Designing a nanobody against an archaeal gelsolin-like protein

Our target was a gelsolin-like domain-containing protein, or possibly one domain of it, from a Candidatus Helarchaeota archaeon.

Target sequence: MSEPKIYHVIKGKLVEIKSAIFANGDSYVVEDPNRKILWIWIGSKSTVDEKFAAAEITQSELIKEHREFEIKSIEEGNEPNEFLDLFGESIKFVEGDVHSLLKHRENK

The binder was a 119-residue nanobody, starting from this sequence: QVQLVESGGGLVQAGGSLRLSCGASGTLDSFLFMGWYRQASGKQRELVASISNGGSTSYADSVKGRFTISRDNAKNTVYLQMNSLKPEDTAVYYCKAILVRVSDDNSYWGQGTQVTVSS

The predicted pose of the binder on its target:
């Protein structure tokens, strides 16, 4: 079974990743083409600026192939069943972020 | 096209309170996030509070515990309750919204309302 397309939000860009390993310091975008939704998963340690940036980046980076899609945001811990069903049992939630060397000492 | 109109700014003494309103010309359900930014003279705009269409809120550290963002879907309005105001809160406050729908015109700014906090 093919995995849904997953993007990691990194420094103003979306970077496609293959595994559904979501760090609580970061945000992720998941395509749901059957429902015409772009899900934004927001880690519990994300700042207010990072949440807005994730939405803006999703709009700007994914517009060409996703016109008329709707964006839905998910706060970590409040994942809807529709979102979880995209992954079955393969989704994992971890502590940290992709830039842990730069964020190690922040203790959020 | 959506218009955002801020109101409720003014002159207030330190320690006082103000409530800002951001009225939208359309339903708030069309927005993924709405937020309040502020810009002090000579400084960059900073995001101080946000609310999602599901009601989740977030705040900048500088205003946590003093500011509260809320929404009234029936009035298509988002509010910023500002308590315990300090002179450092003096700024033009702007409302911003980001649309749920993926489109070319996906975000909107209001024109701003001045808040001045005197000592």
């Amino acid at each position: 079974m093919s995995e849904p397309k997953i993007y990691h939000v990194i420094k103003g860009k979306l970077v496609e990743i293959k595994s559904a390993i979501f760090a609580n310091g970061d945000s992720y975008v998941v395509e749901d083409p059957n429902r015409k939704i772009l899900w934004i998963w927001i880690g519990s340690k994300s700042t207010v600026d990072e949440k807005f940036a994730a939405a803006e980046i999703t709009q700007s980076e994914l517009i060409k192939e996703h016109r008329e899609f709707e964006i839905k945001s998910i706060e970590e811990g409040n994942e809807p069943n529709e979102f979880l069903d995209l992954f079955g049992e393969s989704i994992k939630f971890v502590e940290g972020d992709v830039h842990s060397l730069l964020k190690h000492r922040e203790n959020k | 096209q959506v218009q955002l109109v801020e109101s409720g700014g003014g002159l207030v003494q330190a320690g006082g309170s103000l409530r800002l309103s951001c009225g939208a010309s359309g339903t708030l359900d069309s927005f993924l996030f709405m937020g309040w930014y502020r810009q002090a003279s000579g400084k960059q705009r900073e995001l101080v509070a946000s609310i999602s269409n599901g009601g989740s809120t977030s705040y900048a550290d500088s205003v946590k515990g003093r500011f509260t963002i809320s929404r009234d879907n029936a009035k298509n309005t988002v509010y910023l309750q500002m308590n315990s105001l300090k002179p450092e809160d003096t700024a033009v406050y702007y409302c911003k919204a980001i649309l749920v729908r993926v489109s070319d015109d996906n975000s909107y700014w209001g024109q701003g309302t001045q808040v001045t906090v005197s000592s």

The site on the target ran along a helical stretch from V48 to K64, through a loop carrying R67, E68 and F69, and onto a strand from E70 to E75. Numbering is sequential along each chain and follows no antibody scheme.

Nothing was measured at the bench: the structures were computed, and each effect was judged from the predicted interface. Every variant was built on the best design so far, the incumbent, and compared with it.

1. We began with L32Y/S56G/I98L/R101K. The binder's L32, in CDR1, lay against target I71 and K72, and S56, in CDR2, hydrogen-bonded to E75. In CDR3, I98 touched F52, A55 and E56, while R101 made a salt bridge to E68 and a backbone hydrogen bond to Q59. The predicted effect was strongly negative. The variant could not be placed reliably on the target, and no single swap could be blamed.

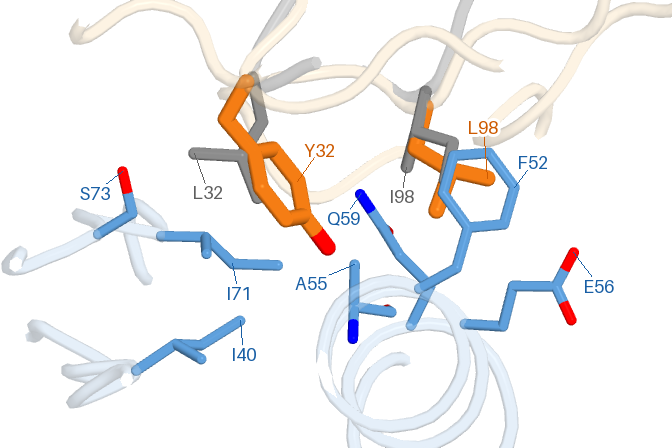
L32Y and I98L are shown near target F52, A55, E56 and I71, with old side chains gray, new ones orange and target residues blue. Each close-up shows one of several predicted models, with close polar atoms joined by dashes; the text counts only contacts that most of the models share.

2. Next came S50K/S58M/L99G/V102G. In CDR2, S50 touched target F52, and S58 touched V48 and hydrogen-bonded to K51. In CDR3, L99 bonded through its backbone to Q59, while V102 nestled among I63, H66, F69 and I71 and paired backbones with E68 and F69. This set was predicted to weaken binding greatly. No dependable complex emerged. The glycines may have loosened CDR3, though neither was tested alone.

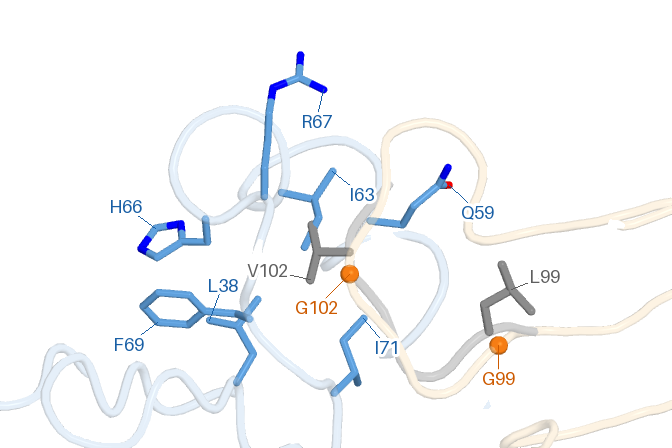
V102G and L99G are shown with target Q59, I63, H66, F69 and I71.

3. S103M changed a CDR3 serine that had a backbone hydrogen bond to target Q59. The swap was predicted to be severely damaging, and it left the binder's position uncertain. Methionine keeps the same backbone atoms, so I would suspect that its longer side chain suited this part of the loop poorly.

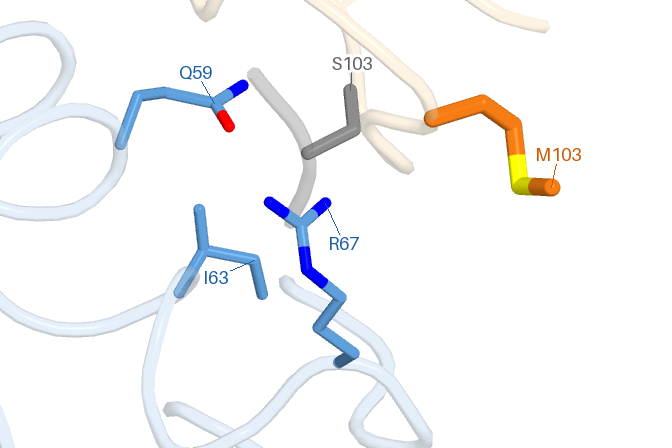
S103M is shown beside target Q59, I63 and R67.

4. Still on the starting design, we tried F33M/M34V/S58G/V100R. In CDR1, F33 rested on target F52 and A55, and M34 only grazed F52. S58 met V48 and K51, while V100, in CDR3, touched E70 and paired backbones with I71. The combination was predicted to strengthen binding and became the incumbent. M33 now met K51 and F52, V34 remained peripheral, and G58 gave up the bond to K51 and just brushed V48. R100 kept the backbone pairing and added a salt bridge to E70, and the binder's framework L47 reached D49. The charge pair was a tempting explanation, but the credit belonged to the whole set.

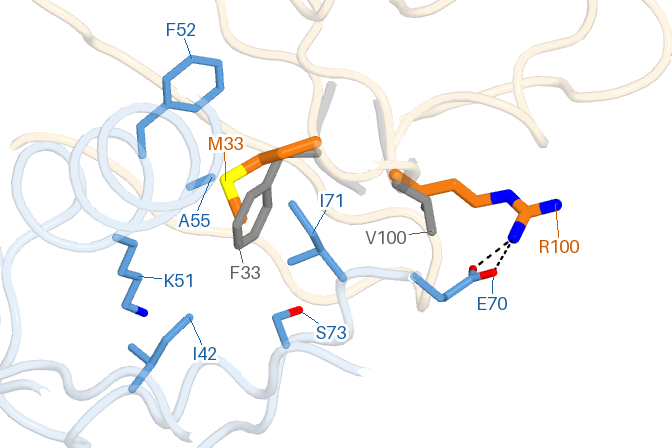
F33M and V100R are shown with target K51, F52, A55, E70 and I71.

5. V34F put an aromatic ring in place of a CDR1 valine that had only marginal contact with target F52. Its predicted effect was negative. F34 hardly reached F52 either, so the contacts did not explain the loss. This position usually faces a nanobody's core, where the ring may have been too bulky.

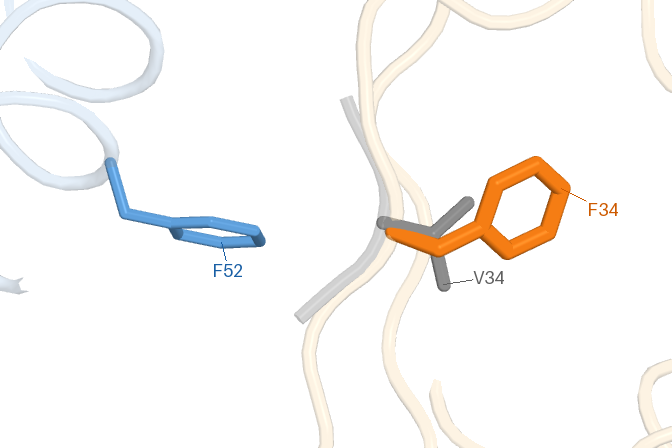
V34F is shown with target F52.

6. With L99S, we changed the CDR3 leucine whose backbone bonded to target Q59. The swap was predicted to diminish binding. That bond survived, but the neighbours shifted: I98 traded A55 for Q59, M33 gained A55, L47 lost D49, and R100 lost its salt bridge to E70. Perhaps a larger, nonpolar side chain at 99 helped hold the loop in shape.

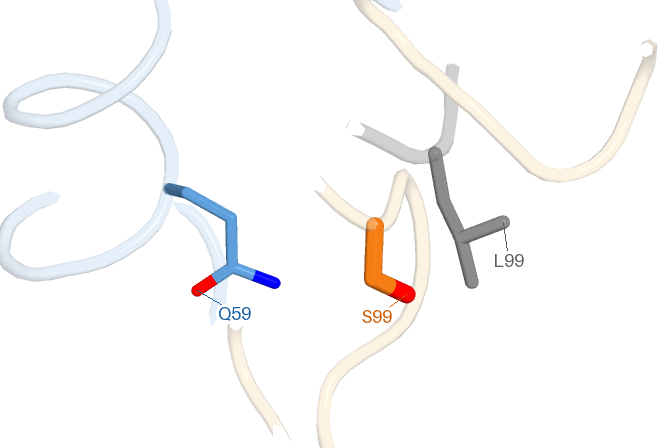
L99S is shown next to target Q59.

7. R100I replaced the CDR3 arginine that formed a salt bridge with target E70 and paired backbones with I71. It was predicted to be tolerated, with essentially no change, and the incumbent kept R100. Isoleucine still touched E70 and preserved the pairing, although L47 lost D49. The salt bridge therefore looked dispensable. Backbone pairing, which valine, arginine and isoleucine all supplied, was probably the main job here.

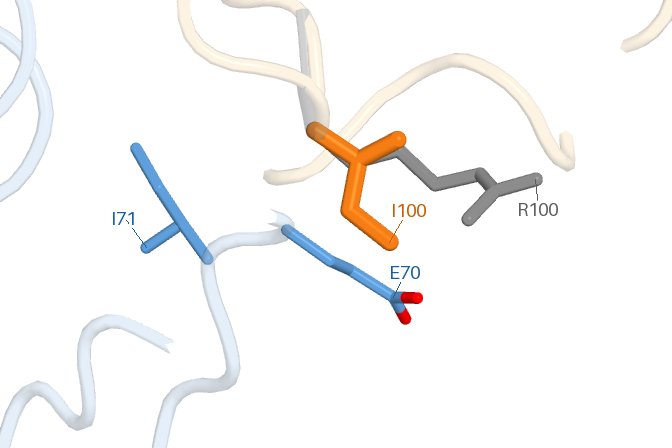
R100I is shown with target E70 and I71.

8. K96L altered a lysine at the base of CDR3 that leaned on target F52 and formed a salt bridge with E56. Here the predicted effect was sharply negative. Leucine retained the F52 contact, but the salt bridge disappeared, as did the bond from the binder's S103 to Q59. Lysine apparently offered both a hydrocarbon stem for the ring and a charged tip for the glutamate. Unlike the charge at 100, this one seemed to matter.

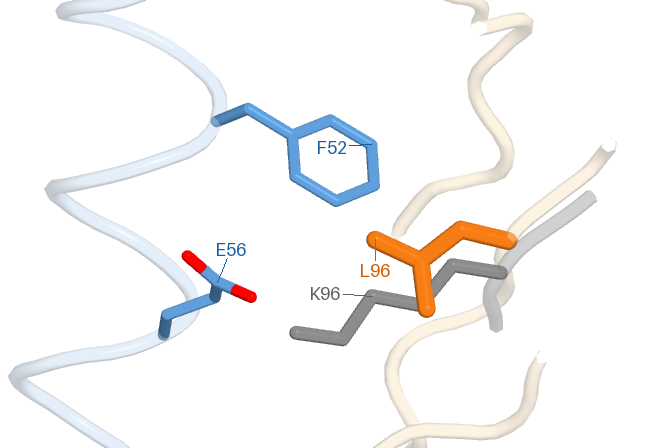
K96L is shown with target F52 and E56.

9. S103P returned to the CDR3 serine with the backbone bond to target Q59. It was predicted to weaken binding drastically, and no trustworthy arrangement of the two proteins was found. Proline restricts the backbone and lacks an amide hydrogen. Taken with the methionine result, this suggested that the loop preferred a small, adaptable residue here.

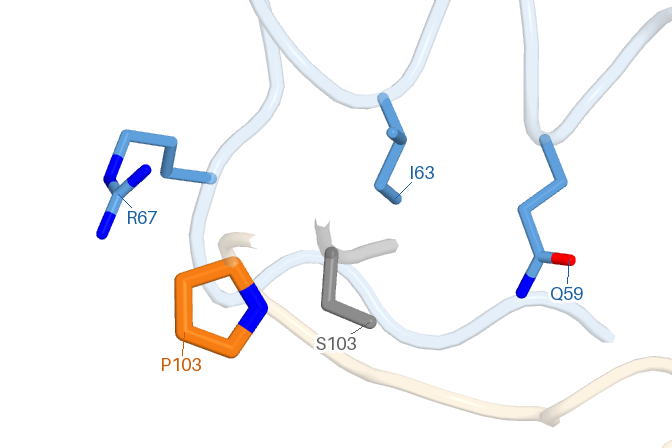
S103P is shown near target Q59, I63 and R67.

10. V102Y enlarged a CDR3 valine that, in the incumbent, touched target I63, H66, R67, F69 and I71 and paired backbones with E68 and F69. This swap was predicted to boost binding and was carried forward. The tyrosine lay against I63, K64 and R67, and the backbone pairing was gone. Elsewhere, the binder's S103 lost its bond to Q59, and D104 lost both I63 and its salt bridge to R67, while L32 gained K72, M33 gained A55 and I98 gained Q59. A broad ring resting on isoleucine and the long stems of lysine and arginine plausibly outweighed the losses.

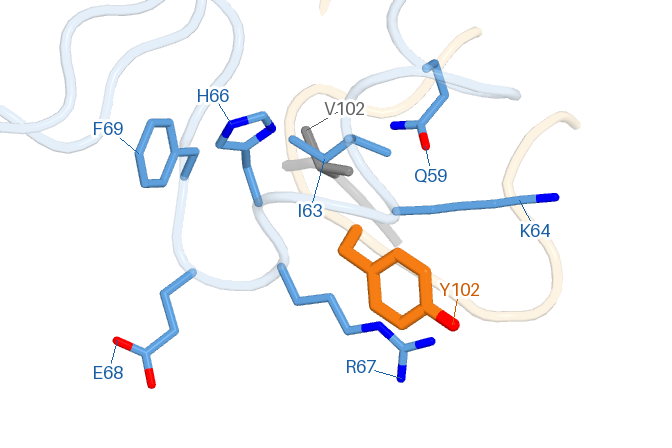
V102Y is shown among target I63, K64, H66, R67, E68 and F69.

11. Y102D exchanged that tyrosine, lying on target I63, K64 and R67, for a short acidic residue. A large drop in binding was predicted, and the binder could no longer be positioned with confidence. An acid might seem a natural partner for lysine and arginine, but this patch apparently favored nonpolar surface over an opposite charge.

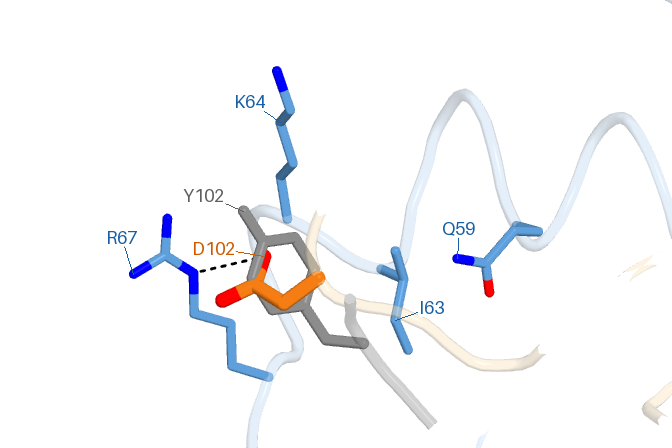
Y102D is shown with target I63, K64 and R67.

12. Y102W put tryptophan in place of the same tyrosine, beside target I63, K64 and R67. The predicted effect was neutral, so Y102 stayed. Tryptophan touched the same residues, which suggested that the aromatic face mattered more than the hydroxyl and that extra ring area added little.

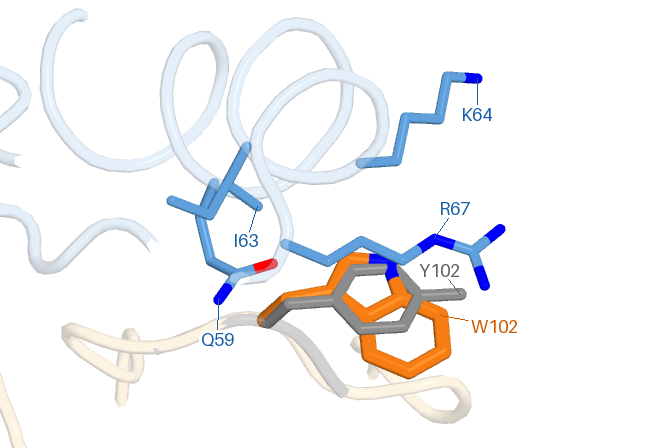
Y102W is shown with target I63, K64 and R67.

13. G35W changed a CDR1 glycine that scarcely reached target F52. It was predicted to be highly damaging, and no reliable complex was obtained. With the binder's Y37, L47, K96 and I98 already gathered around F52, there was probably no room for so large a side chain.

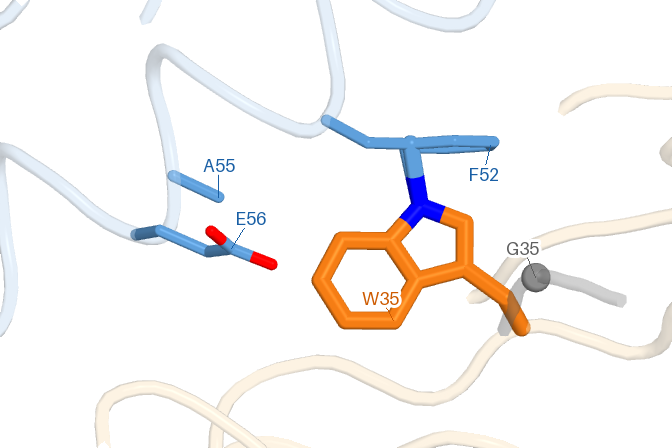
G35W is shown near target F52, A55 and E56.

14. L99M revisited the CDR3 leucine with its backbone bond to target Q59. Methionine was predicted to be advantageous, and this variant became the incumbent. The bond persisted and no new contact appeared, leaving the gain unexplained. The order of methionine, then leucine, then serine was at least consistent with a long, nonpolar side chain supporting the loop.

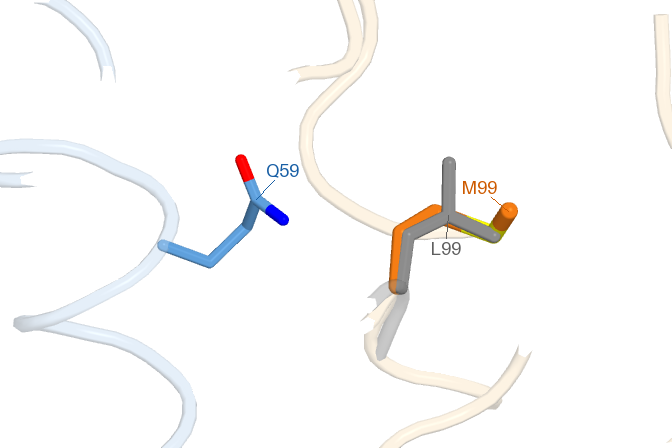
L99M is shown beside target Q59.

15. We then tried T57A/G58R/I98F/R101L. In CDR2, T57 and G58 only skimmed target K51 and V48, respectively. In CDR3, I98 sat against F52, A55, E56 and Q59, while R101 bonded through its backbone to Q59 and by now formed a salt bridge with E70. Together, the swaps were predicted to diminish binding severely, and the binding geometry was left unresolved. Crowding at 58 or 98, or the lost charge at 101, could each have contributed.

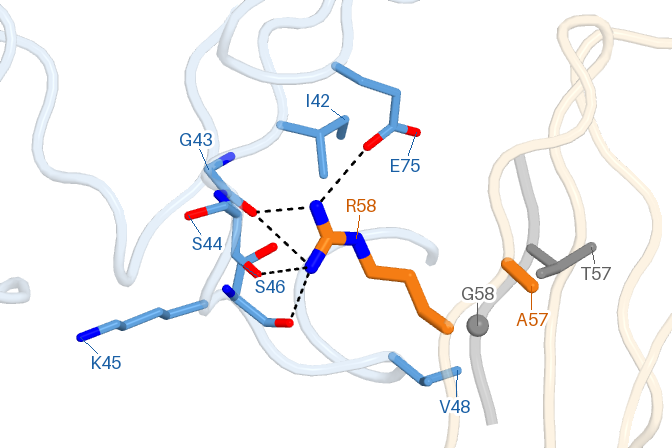
G58R and T57A are shown near target S44, K45, S46, V48 and E75.

16. V34T gave a hydroxyl to the CDR1 valine on the fringe of target F52. Predicted binding was about unchanged, and the incumbent retained V34. Threonine was just as peripheral. Since it resembles valine in shape, while phenylalanine had fared worse, size seemed more important here than polarity.

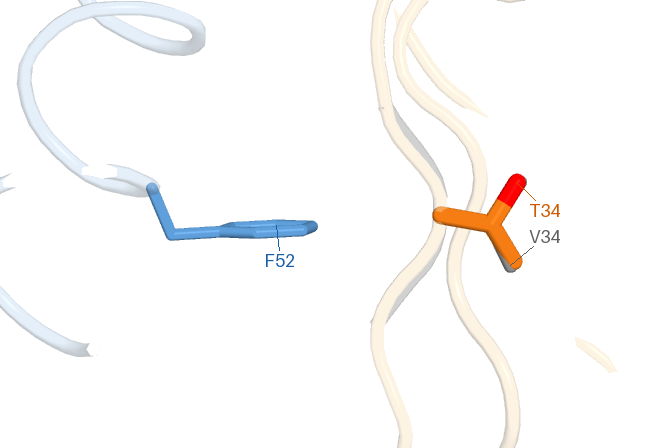
V34T is shown with target F52.

The best design overall was variant 14, which carried F33M/M34V/S58G/L99M/V100R/V102Y. It was predicted to bind far better than the starting nanobody, with a confidently modelled interface.

Final sequence: QVQLVESGGGLVQAGGSLRLSCGASGTLDSFLMVGWYRQASGKQRELVASISNGGSTGYADSVKGRFTISRDNAKNTVYLQMNSLKPEDTAVYYCKAIMRRYSDDNSYWGQGTQVTVSS

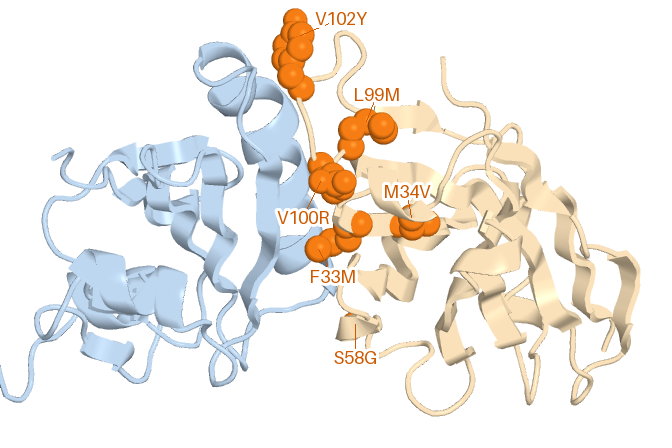
The final complex is shown with the target pale blue, the binder pale orange and the side chains that differ from the start as orange spheres.

So what did this target want from a binder? The predictions favored a largely nonpolar cradle around target F52, formed by the binder's M33, Y37, L47, S50 and I98, with lysine at 96 reaching across to E56. They favored an aromatic residue at 102, either tyrosine or tryptophan, against target I63, K64 and R67.

Between those patches, binder positions 99 to 101 made backbone hydrogen bonds to target Q59 and I71. Methionine did best at 99, while 100 accepted arginine or isoleucine. The binder's L32 against I71 and K72, S56 bonded to E75, and R101 paired with E70 also belonged to the final interface, although none was changed in isolation.

The predictions argued against removing the charge at binder position 96, putting aspartate at 102, shrinking 99 to serine, or replacing S103 with methionine or proline. Finally, they favored keeping 34 and 35 compact, since aromatic rings at either position were predicted to weaken binding.